# Fitting a minibinder to a carboxymuconolactone decarboxylase-like protein

The binder covers a mostly helical surface on a bacterial carboxymuconolactone decarboxylase-like domain-containing protein. Leucine, isoleucine, alanine and glycine make much of this patch nonpolar, with lysines and other polar residues among them.

Target sequence: MDEKTDLLICLGAATAANCIPCFDYYFKKASAAGIPAEEVRKAVELACKIKTGSGLVMKNGIRDITGQEWEYEQSGDGKTDYPCCKK

Starting binder, 76 residues: SLEERARDIVREIFDRQYGPKNSPVFNYMVDAILEMDSPLDGVAIMAAILLALAPNPEEYREPVRRFLRVMREAEQ

Computed backbone of the complex, before any changes:
Amino acid sequence: MDEKTDLLICLGAATAANCIPCFDYYFKKASAAGIPAEEVRKAVELACKIKTGSGLVMKNGIRDITGQEWEYEQSGDGKTDYPCCKK
Amino acid sequence: SLEERARDIVREIFDRQYGPKNSPVFNYMVDAILEMDSPLDGVAIMAAILLALAPNPEEYREPVRRFLRVMREAEQ
């Protein structure tokens, strides 16, 4: 596997695992390998979207099992659109 | 293409783990893959994270082998 791909995988995994020391280590290696910081940013954004999506899947699974629609940590101003959902 | 083959395998892993009814969530994740300079790199990141979250990773052994062959073909 290409070194750039390996480093981007490690950076994404470090983001998904919430491991700041892991991210620091791999970011230094990616910078030394000439990988643009903009490409790393995109890998981080992807990892964050996967984390968000996994949470949405979990909420769907909980609703299917319990038959309940539970709301958590929503502001109290009525309708709140979720950025990662259509609406 | 190699990218499409890799994405199909990751979709197979996603569907087995989370069910095909969660396709809108998969599509949400794929949109970020398209922002990468190499969408194949994005697919590899997604595969790695999905496998790390899998409770029974041995069940994905065969699609993981196919995925790794696609990635090796892309290096050539």

Binder helix 2 runs along the target from K42 to V57, while helix 3 meets target I9, L46 and I50, and helix 4 reaches the target's N-terminus. All structures and binding outcomes here come from computation, not measurement. Each mutant is compared with its parent, the best design so far, and mutations always refer to binder positions.

## D37→Y

What does D37→Y do to target engagement? Engagement is predicted to be far weaker. In the parent, this loop aspartate forms a salt bridge with target K42, despite lying near the like charge of target E39. The mutant cannot be placed reliably, perhaps because neutral tyrosine gives up that bridge.

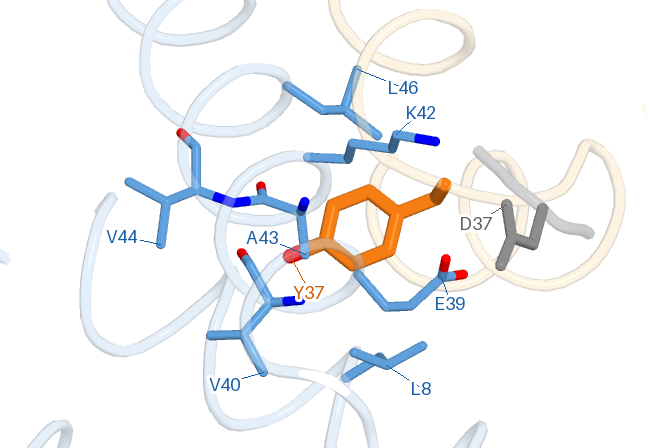
D37→Y laid onto the parent's pose near target E39 and K42, with the old side chain gray, the new one orange and target residues blue. Each close-up shows one of several predicted models, with close polar atoms joined by dashes; a bond that most other predictions lack is treated as absent in the text.

## Y18→L

Does Y18→L reduce affinity for the target? Yes, predicted affinity falls sharply. Y18, on binder helix 1, rests against target V57. Leucine is shorter and lacks the ring and hydroxyl, which may matter, but the mutant's binding arrangement is too uncertain to tell.

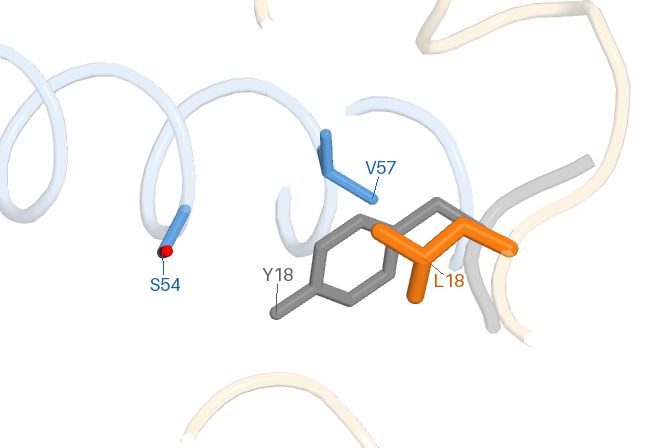
Y18→L laid onto the parent's pose beside target S54 and V57.

## A32→I

Is A32→I predicted to improve on the parent? No, it is a large step backward. The helix 2 alanine sits against target L46 and K49. With isoleucine, no dependable complex emerges, suggesting too little room for a branched side chain.

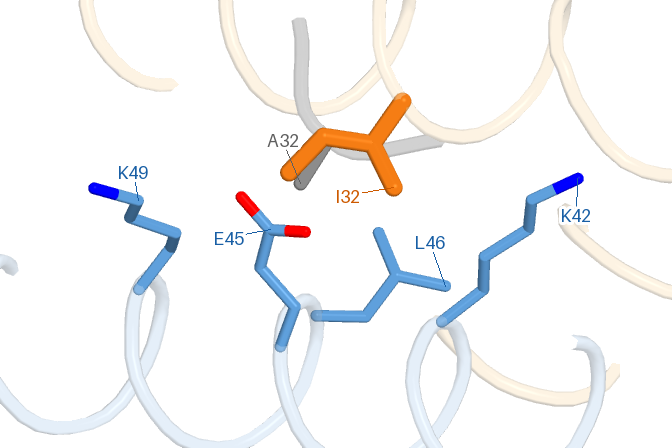
A32→I with target K42, E45, L46 and K49.

## I49→A

How would you summarise the effect of I49→A? Predicted binding is enhanced. The helix 3 isoleucine touches target G12, A16, A47 and I50, whereas alanine keeps only I50. Binder L53 now reaches target A16, although binder D37 and D41 stop packing against target E39 and L8, respectively. A smaller residue may let the helix settle more comfortably. This mutant becomes the parent.

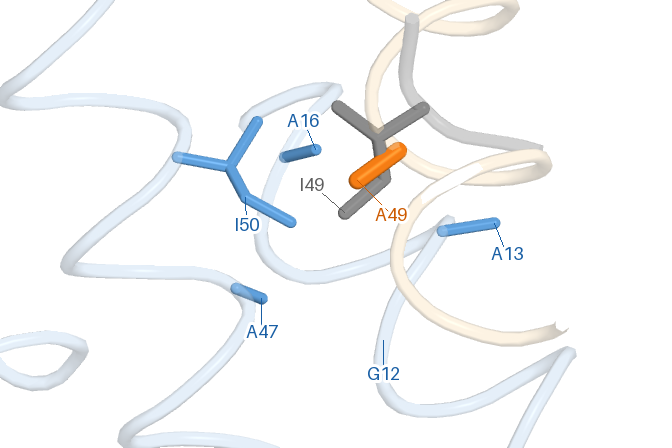
I49→A with target G12, A16, A47 and I50.

## I45→Y

What consequence would you predict for I45→Y? Engagement is expected to be much weaker. I45, on binder helix 3, nestles among target I9, A43 and L46. Tyrosine is probably too bulky and polar for this hydrophobic spot, and the mutant finds no convincing placement.

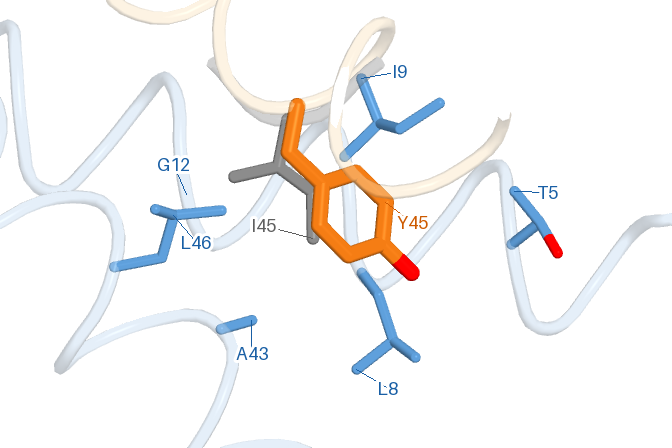
I45→Y among target L8, I9, A43 and L46.

## M71→L

Does M71→L lower affinity? No, predicted affinity seems steady. Both side chains lean on target M1 from helix 4, so either hydrophobic residue appears to serve. The parent keeps methionine.

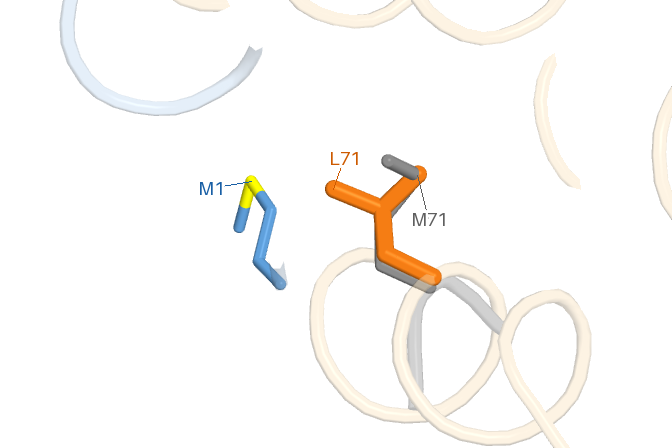
M71→L beside target M1.

## M29→Y

Would you expect M29→Y to be an improvement? No, it is predicted to be a major setback. Like methionine, tyrosine covers target I50 and G53 from helix 2. However, binder Y18 and N22 lose their hydrogen bonds to target S54 and N60, and binder Y28 leaves target K49. The rigid ring may push neighbouring parts of the interface out of position.

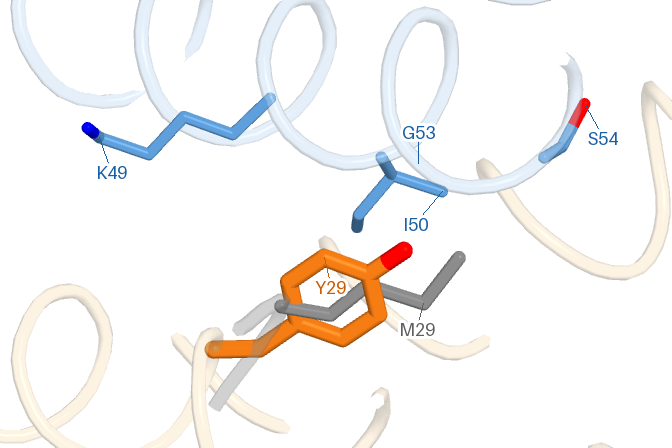
M29→Y with target K49, I50, G53 and S54.

## D41→L

In brief, what does D41→L do to binding? It enhances modelled binding. Aspartate, on helix 3, touches and hydrogen-bonds to target T5, while leucine lies against target L8 instead. Binder D37 also no longer sits close to the negative charge of target E39. Hydrophobic contact and reduced repulsion plausibly outweigh the lost hydrogen bond. The mutation carries forward, making the parent I49→A + D41→L.

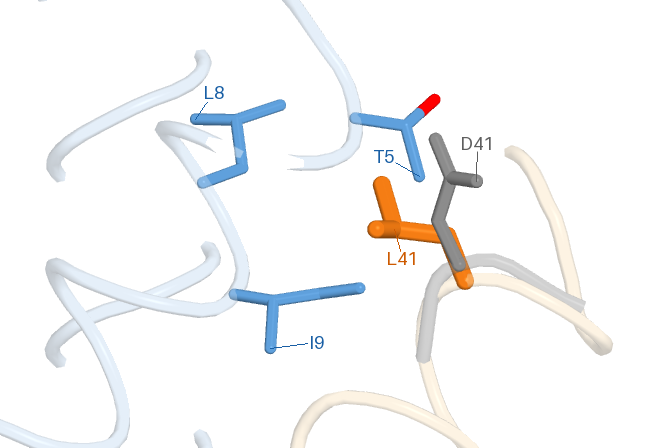
D41→L with target T5, L8 and I9.

## I33→V

How should target engagement respond to I33→V? It is predicted to strengthen. Both residues meet target L46 from helix 2, and valine is just one carbon smaller. The contacts do not explain the gain. The parent now carries I49→A + D41→L + I33→V.

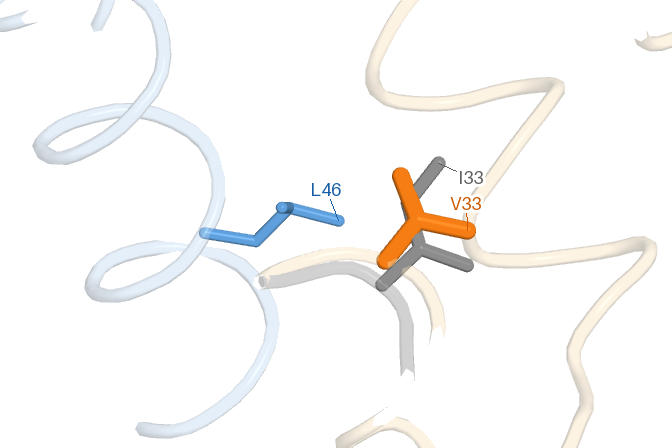
I33→V beside target L46.

## V25→G

Does V25→G cost the binder affinity? Yes, computed affinity decreases. Valine, on helix 2, covers target G53 and V57, but glycine only grazes V57, and binder N22 loses its hydrogen bond to target N60. New contacts from binder F14, Y28 and M29 to target V57, L56 and S54, respectively, do not appear to compensate. Glycine may also loosen the helix.

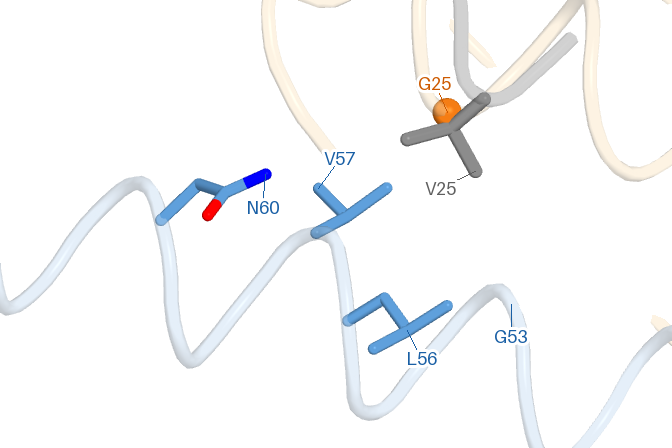
V25→G with target G53, L56, V57 and N60.

## A44→V

Is A44→V predicted to outperform the parent? No, it is a step backward. Valine keeps alanine's contact with target I9 and adds target M1, but its helix 3 neighbour L41 comes away from target L8. The extra bulk may trade a useful contact for a poorer one.

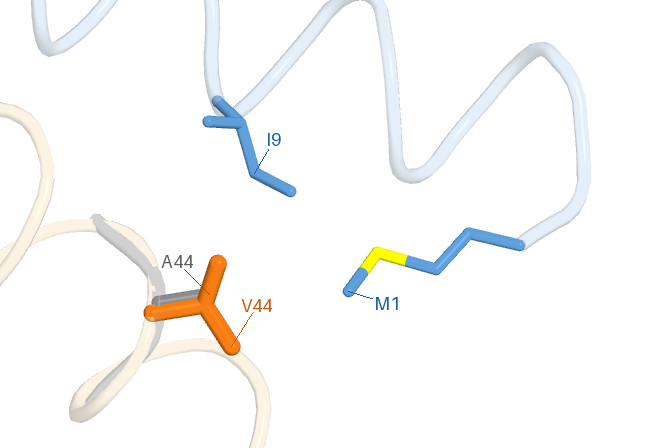
A44→V with target M1 and I9.

## M36→W

What is the binding consequence of M36→W? Predicted binding is reduced. The loop methionine lies against target K42 and L46, and tryptophan additionally reaches target A43. Meanwhile, binder D37 loses its salt bridge to target K42, and binder L41 loses target L8. Accommodating the large ring apparently costs more than it returns.

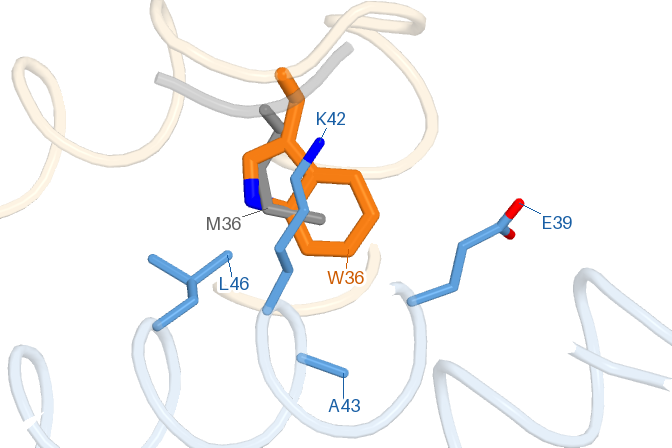
M36→W with target E39, K42, A43 and L46.

## E35→D

What would you predict for engagement after E35→D? Little change is expected. The helix 2 glutamate forms a salt bridge with target K49, which the shorter aspartate scarcely reaches. That bridge seems to contribute little, as is common where water competes for charged groups. The parent retains glutamate.

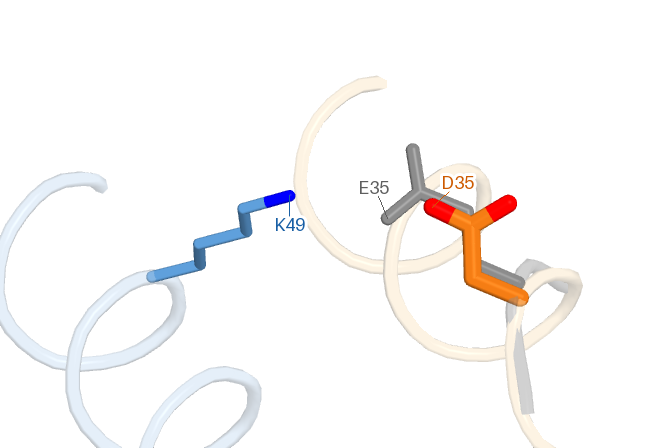
E35→D beside target K49.

## A48→L

Does A48→L weaken affinity? Yes, modelled affinity drops. Alanine, on helix 3, only brushes target I9 and A13, while leucine makes fuller contact with I9. The contacts alone do not account for the decline, though crowding is one possibility.

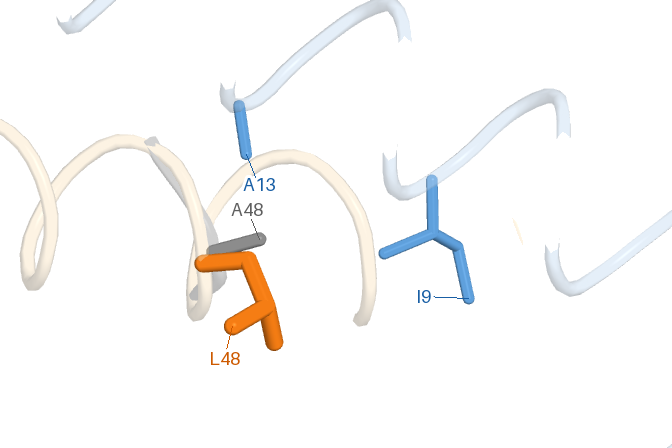
A48→L with target I9 and A13.

## A49→W

Would A49→W improve on the parent? No, it is predicted to be far worse. Alanine touches target I50, and tryptophan extends from helix 3 to target A16 and S54 as well. Binder Y18 loses its packing and hydrogen bond with S54, and binder E35 loses its bridge to target K49. Binder F14, V25 and M36 pick up target V57, L56 and E45, respectively, suggesting a shifted interface. Since alanine also beats isoleucine here, space is probably limited.

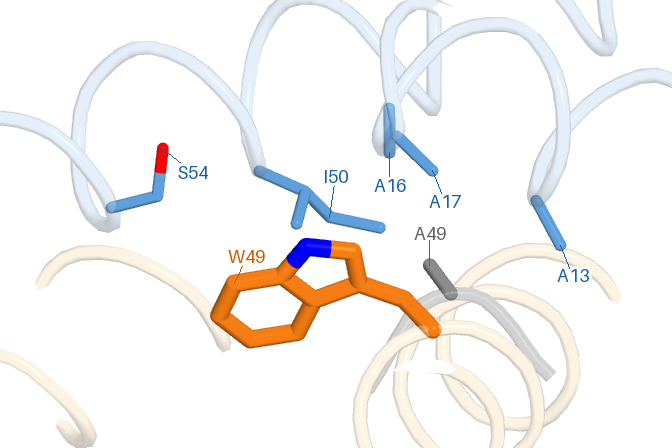
A49→W with target A16, I50 and S54.

## F67→L

How would you sum up F67→L? Predicted binding is essentially unaltered. Neither residue at this helix 4 position makes lasting contact with the target. Binder E75 loses its packing against target M1 and its hydrogen bond to that residue's backbone, apparently at little cost. Phenylalanine stays.

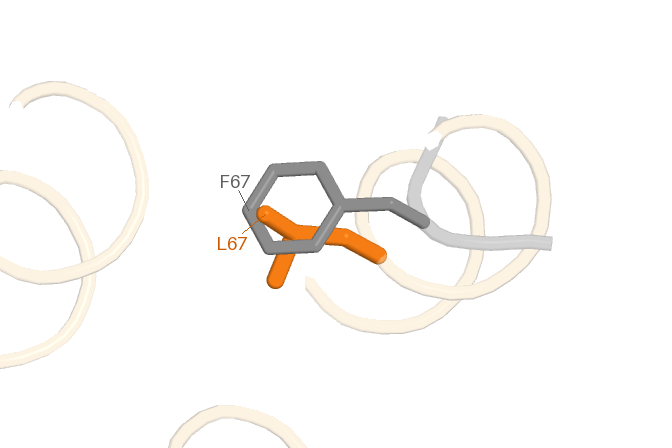
F67→L, with no target residue close enough to draw.

## I45→L

What follows for target engagement from I45→L? Weaker engagement is predicted. Both isomers touch target I9, A43 and L46 from helix 3, so the contacts leave the difference unexplained. Together with the tyrosine result, this suggests that the site suits isoleucine's size and branching.

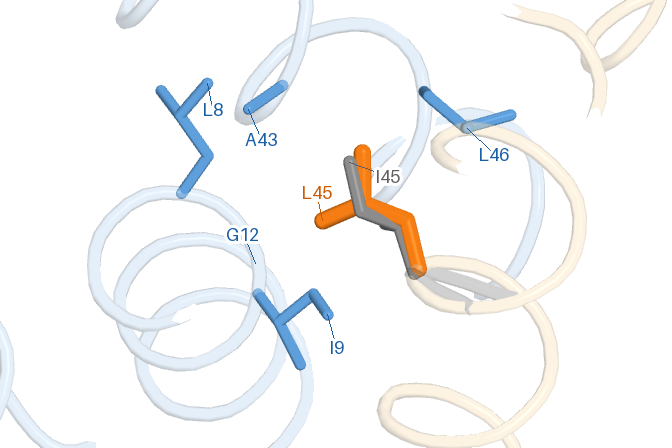
I45→L with target I9, A43 and L46.

## What this target wants from a binder

The best design overall carries I49→A + D41→L + I33→V. Its interface is modelled with confidence, and it is predicted to bind far better than the starting design.

Final sequence: SLEERARDIVREIFDRQYGPKNSPVFNYMVDAVLEMDSPLLGVAIMAAALLALAPNPEEYREPVRRFLRVMREAEQ

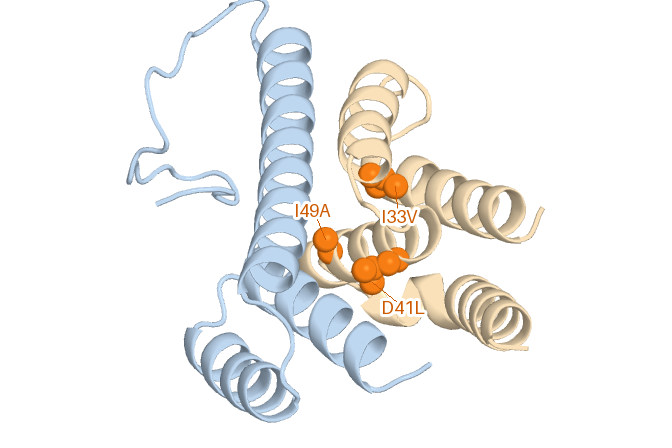
The final complex, with the target pale blue, the binder pale orange and the side chains from I49→A + D41→L + I33→V as orange spheres.

The predictions favor a closely fitted hydrophobic face on binder helices 2 and 3. On helix 3, that means isoleucine at 45 against target I9, A43 and L46, leucine at 41 against target L8, and small alanines at 44, 48 and 49. On helix 2, it means valines at 25 and 33, flexible methionine at 29 over target I50 and G53, and alanine at 32.

Around this face, the predictions favor binder Y18 against target S54 and V57, methionine at binder position 36, and binder D37 paired with target K42. Binder positions 35, 67 and 71 tolerate the conservative mutations tried.

They count against removing the side chain at binder position 25 and, most consistently, against added bulk at 29, 32, 36, 44, 45, 48 or 49. A larger residue can touch more of this target and still lower predicted binding.